Reading a nanobody's interface with a Bacillales 2OG-Fe dioxygenase

The starting design is a 123-residue nanobody that sits across a patch of strands and loops on its target, a 2OG-Fe dioxygenase from Bacillales. It touches that surface with all three CDR loops and part of its framework. Every structure and change in binding described here comes from computation, and none was measured in the lab.

Target sequence: MKVLHKRHLLEEKGYSRFHLAEEITDLDVDLYLKALEKEFENLPIDPYAVNKNRYRRYSRAIIMPWSKKIEWLPNYHLNGTPVCEYFQGRFNREYLEDYRAFAPLSDAVKANPLLHRIIQYDFEMTFWDDRELILPIHVGVHFVKMLAETDQDQSVASPDHIHQDGEPFTFVHLIARRNVAGGINTIATTECAGKRREEVDEQLIIEEFELKEPLESYGVCDKMVSHYVSAVKKGPDAVPGERSAILIDYTPLITCLN

Starting nanobody: QLQLVETGGGLVKPGGSLRLSCVVSGFTVSKLWLAWVRQAPGKELEWVSSISARADHAYYEDSVKGRFTISTDNAKNTLYLQMSSLKPEDTAVYYCARLFDPGYDDPNDPDHWGQGTQVTVSS

Residues are numbered sequentially along each chain, without an antibody numbering scheme. The binder's W33, in CDR1, rests against the target's I62, L73, H138 and L253, while its framework residue W47 covers the target's M64, W66, L135 and P136. CDR2 lies beside the target loop carrying L73 and P74. CDR3 follows the target from T251 to C256 and also forms a salt bridge with the target's R60. Each mutant below is made from the working design, meaning the best one so far, and is compared with it.

The first mutant is A55→H in CDR2, where the alanine touches the target's P74. In the prediction, A55→H renders the binder stickier toward the target. The histidine lies against the target's Y76, and elsewhere the binder's F100 picks up packing with the target's L253. A ring that reaches a neighbouring aromatic side chain plausibly buries more surface than a methyl group can. H55 joins the working design.

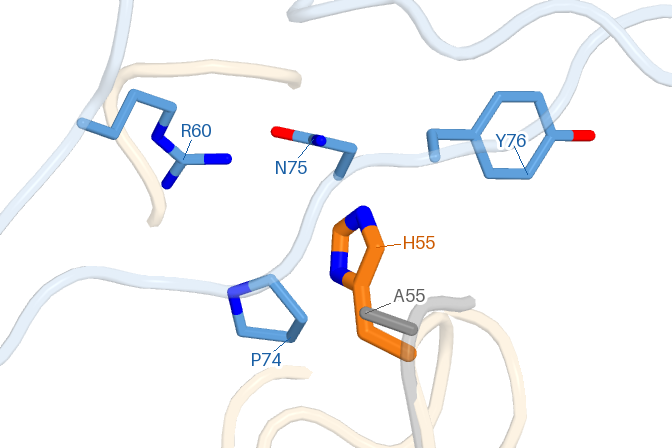
A55→H near the target's P74, N75 and Y76, with the old side chain in gray, the new one in orange and target residues in blue. Dashes in these pictures mark polar contacts in a single prediction; a bond that most other predictions lack is treated as absent in the text.

F100→L changes a CDR3 phenylalanine that packs against the target's T251 and L253 and shares a backbone hydrogen bond with the latter. Predicted affinity for this variant goes down sharply. No reliable bound arrangement emerges, so there are no new contacts to read. Leucine could make the same backbone bond, which suggests that the broad, flat ring matters, perhaps by holding this stretch of CDR3 in register. F100 stays.

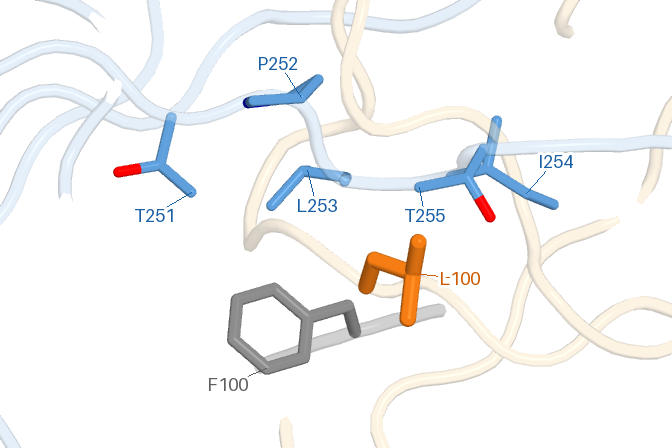
F100→L laid onto the earlier design's pose, beside target residues T251 through T255.

Next door, L99→Q replaces a leucine that contacts the target's L135 and L253. The substitution is a large predicted loss for binding. Glutamine still reaches both target leucines, although the binder's W33 loses touch with the target's H138. The likely cost is a polar amide placed between greasy side chains that offer it no hydrogen bonds. The working design keeps L99.

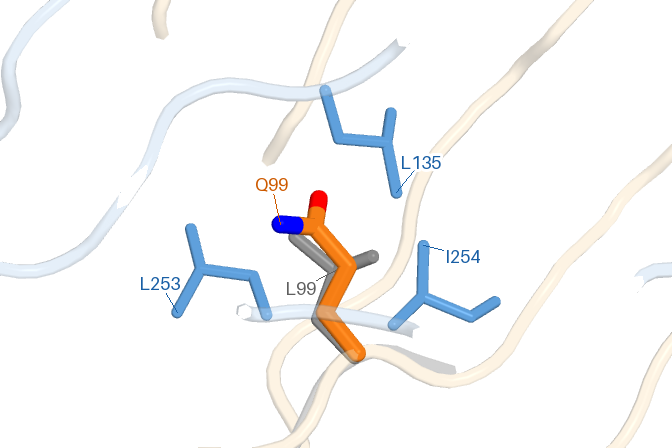
L99→Q with the target's L135, L253 and I254.

A35→V alters a CDR1 alanine that only grazes the target's L135. This variant is predicted to engage the target far less strongly than the working design does. Its position on the target is too uncertain to show why. One possibility is that valine's two extra methyl groups crowd a tight space and disturb nearby binder side chains. The alanine is retained.

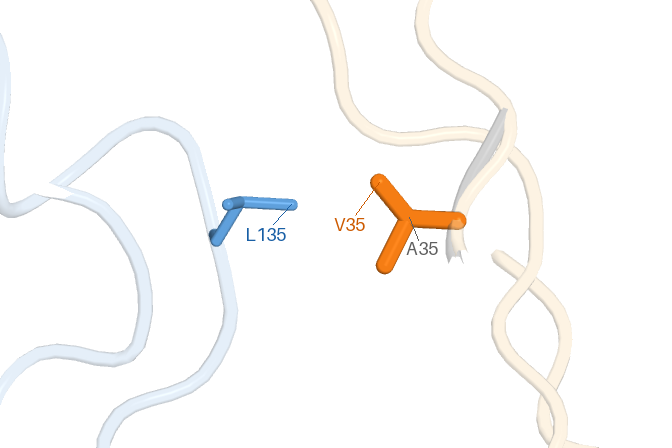
A35→V laid onto the earlier design's pose, next to the target's L135.

R54→M returns to CDR2. This arginine pairs with the target's E85 in the starting design, but has no consistent partner in the working design. R54→M makes modelled binding much weaker. Methionine just brushes the target's Y76, and the nanobody shifts, separating its W33 from the target's H138 and its L99 from the target's L135. Arginine may help orient the loop or attract E85 from a distance, but its own contacts do not explain so large an effect. R54 remains.

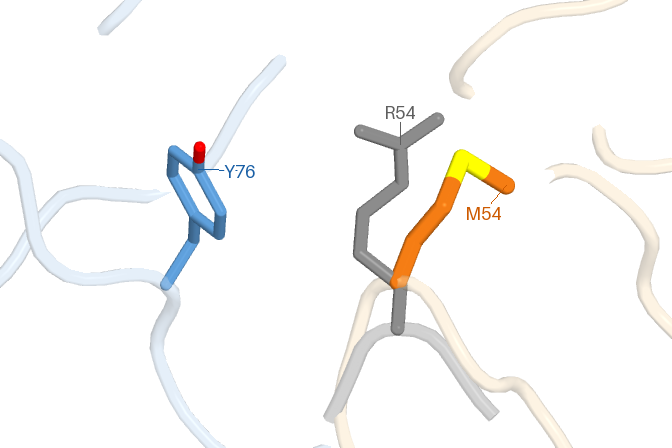
R54→M with the target's Y76.

L99→F puts an aromatic ring in place of the CDR3 leucine that meets the target's L135 and L253. The variant is expected to lose a great deal of affinity, and it yields no trustworthy complex. Taken with the glutamine result, this suggests that the site needs both hydrophobic character and a particular shape, with phenylalanine probably too bulky or rigid. Leucine again stays.

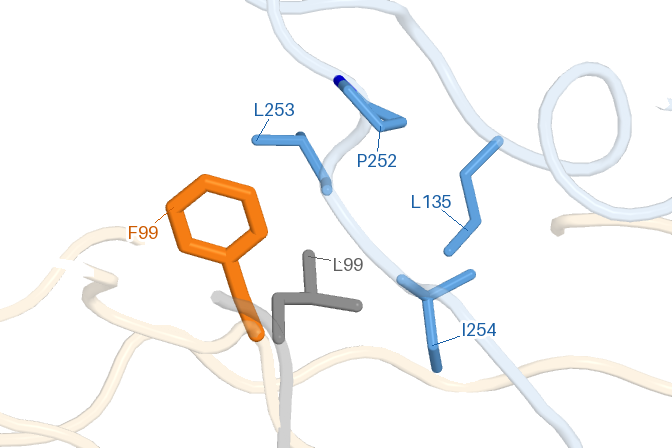
L99→F laid onto the earlier design's pose, among the target's L135, P252, L253 and I254.

Y59→L swaps out a CDR2 tyrosine lying against the target's I62, E71 and L73. As modelled, it leaves the binder about as sticky as before. Leucine holds on to I62 and E71 but gives up L73, while the binder's D111 gains contact with the target's C256. A medium-sized hydrophobic side chain seems able to do the job here. With no clear advantage to the change, Y59 is kept.

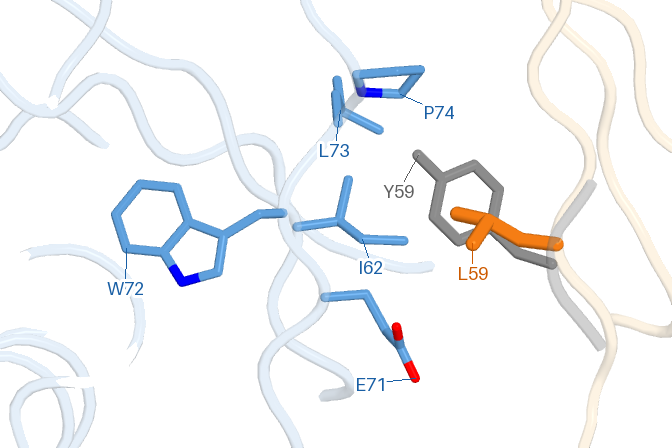
Y59→L with the target's I62, E71 and L73.

D101→K reverses the charge of the CDR3 aspartate that forms the salt bridge with the target's R60. Predicted affinity drops steeply, and the mutant cannot be placed on the target with any certainty. The natural inference is electrostatic: lysine removes an attraction and sets a positive charge beside another one. D101 is retained.

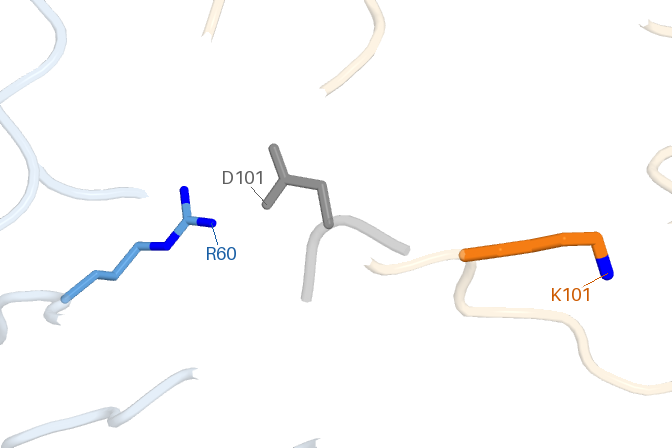
D101→K laid onto the earlier design's pose, beside the target's R60.

W33→F changes the CDR1 tryptophan that spans the target's I62, L73, H138 and L253. The computed result is a loss for binding. Of those partners, phenylalanine keeps only L253. Its single ring apparently cannot bridge target residues that tryptophan's fused rings reach all at once, so W33 stays.

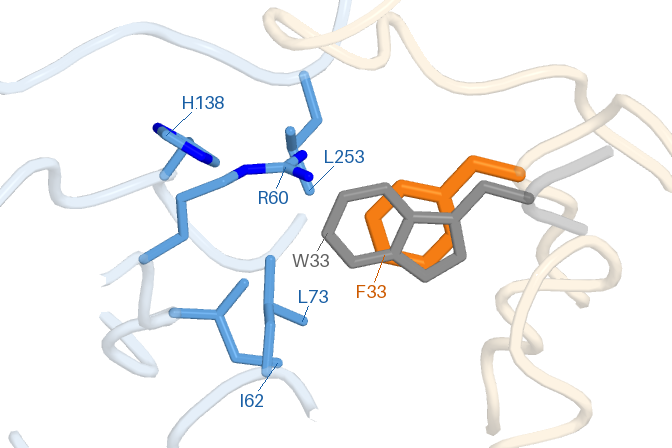
W33→F among the target's I62, L73, H138 and L253.

D111→T sits late in CDR3, where the aspartate rests against the target's I254 and hydrogen bonds to both the backbone and side chain of its T255. This variant is predicted to engage the target more strongly than the working design does. Threonine preserves the I254 contact and the bond to the T255 backbone. The bond to the side chain goes, but the backbone of the binder's D109 now bonds to T255. An uncharged residue may be cheaper to bury here, where aspartate had no positive partner. T111 is carried forward alongside H55.

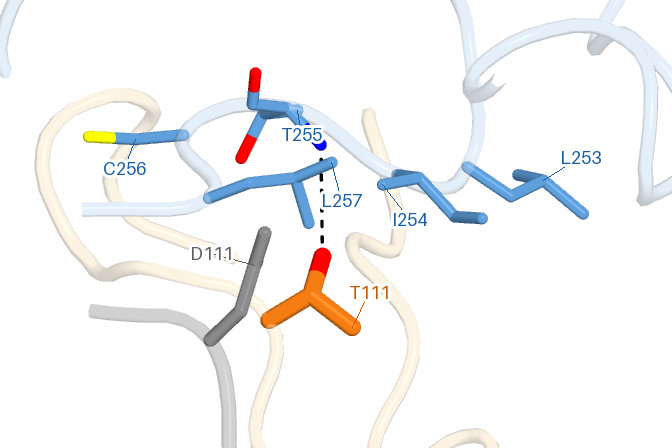
D111→T beside target residues L253 through L257.

S52→I replaces a CDR2 serine that makes no lasting contact with the target. The substitution makes predicted binding stronger. Isoleucine settles against the target's L73, and the binder's Y104 gains contact with the target's Y99. The larger, nonpolar side chain probably extends the hydrophobic patch that the binder's W33 already forms with L73. I52 enters the working design.

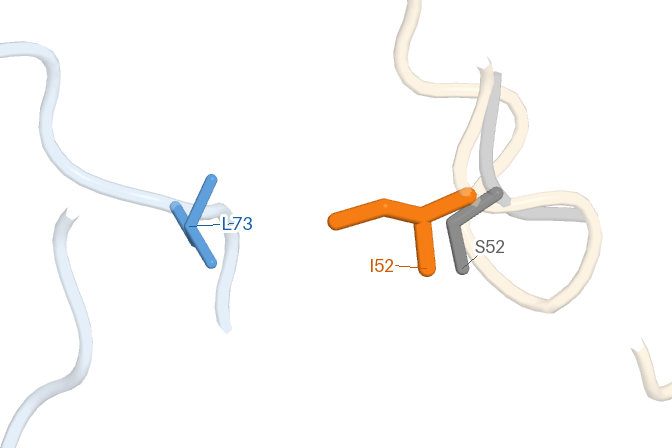
S52→I with the target's L73.

G103→Y adds a large side chain to CDR3, where glycine only skims the target's R60, F87 and Y99. The variant is expected to keep roughly the affinity of the working design. Tyrosine spreads over the target's E85, Y86, F87 and Y99, and the binder's V37 meets the target's L135. However, the binder's Y104 loses its packing with E85 and Y99, so one tyrosine seems largely to take over from the other. G103 stays.

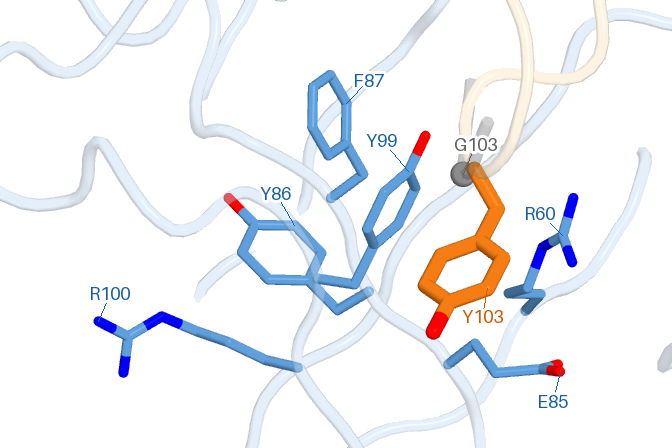
G103→Y with the target's E85, Y86, F87 and Y99.

H55→A restores the original alanine in CDR2, where histidine now touches the target's P74 and Y76. In the prediction, the binder ends up neither noticeably more nor less sticky. Alanine still contacts Y76, though no longer P74. The earlier benefit of histidine may depend on context and matter less once I52 and T111 are present, but the contacts do not settle this. The working design keeps H55.

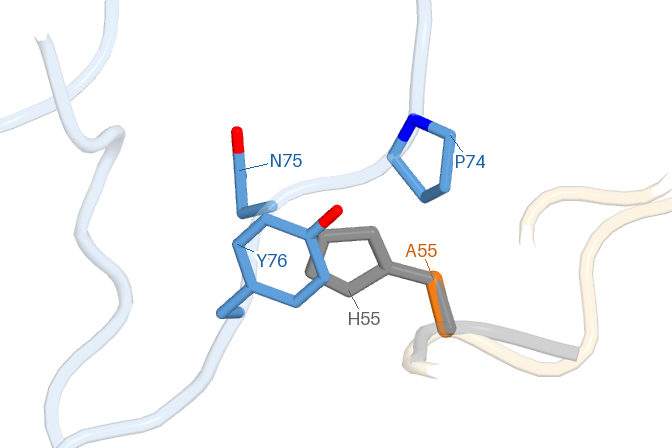
H55→A with the target's P74, N75 and Y76.

T111→S removes a methyl group from the CDR3 threonine, whose steady contact at this stage is a hydrogen bond to the backbone of the target's T255. Predicted affinity stays about the same. Serine lacks that bond but touches the target's I254. Elsewhere, the binder's P102 gains a backbone hydrogen bond with the target's F87, and its Y104 parts from the target's Y99. Since serine matches threonine, shedding aspartate's charge may count for more than any one bond. T111 is kept.

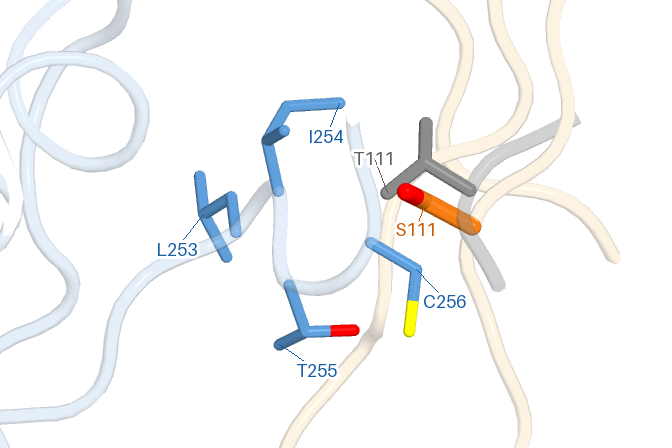
T111→S beside target residues L253 through C256.

The best design of the series combines A55→H, S52→I and D111→T. Its predicted binding is far better than that of the starting design, and its interface is modelled with confidence.

Final nanobody: QLQLVETGGGLVKPGGSLRLSCVVSGFTVSKLWLAWVRQAPGKELEWVSSIIARHDHAYYEDSVKGRFTISTDNAKNTLYLQMSSLKPEDTAVYYCARLFDPGYDDPNDPTHWGQGTQVTVSS

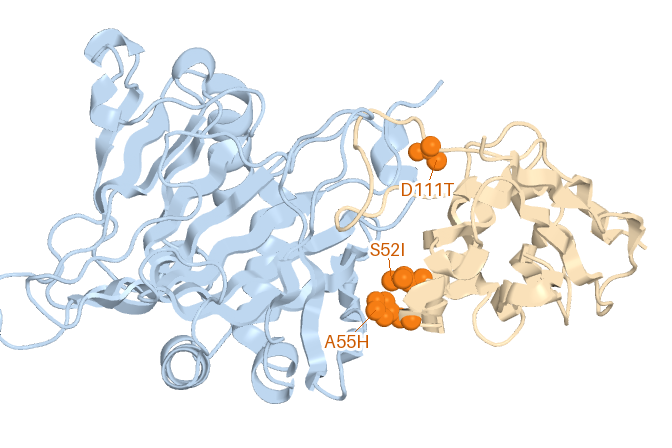
The whole final complex, with the target in pale blue, the binder in pale orange and the side chains that differ from the start as orange spheres.

For this target, the predictions favor a closely fitted hydrophobic center around its L135 and L253. On the binder, that means tryptophan at 33 for reach, leucine at 99 for shape, phenylalanine at 100 beside the backbone pairing, and a small alanine at 35. Isoleucine at 52 adds coverage of the target's L73. The binder's framework residues L45, W47 and W113 also cover hydrophobic surface, though no mutant tests them.

Among the binder's polar positions, the predictions favor aspartate at 101 opposite the target's R60, arginine at 54, and a small, neutral threonine or serine at 111. There is more freedom at 59 and 103, and at 55 once the other substitutions are in place. The changes to avoid are a positive charge at 101, methionine at 54, smaller side chains at 33 or 100, extra bulk at 35, and a polar or aromatic replacement for the leucine at 99.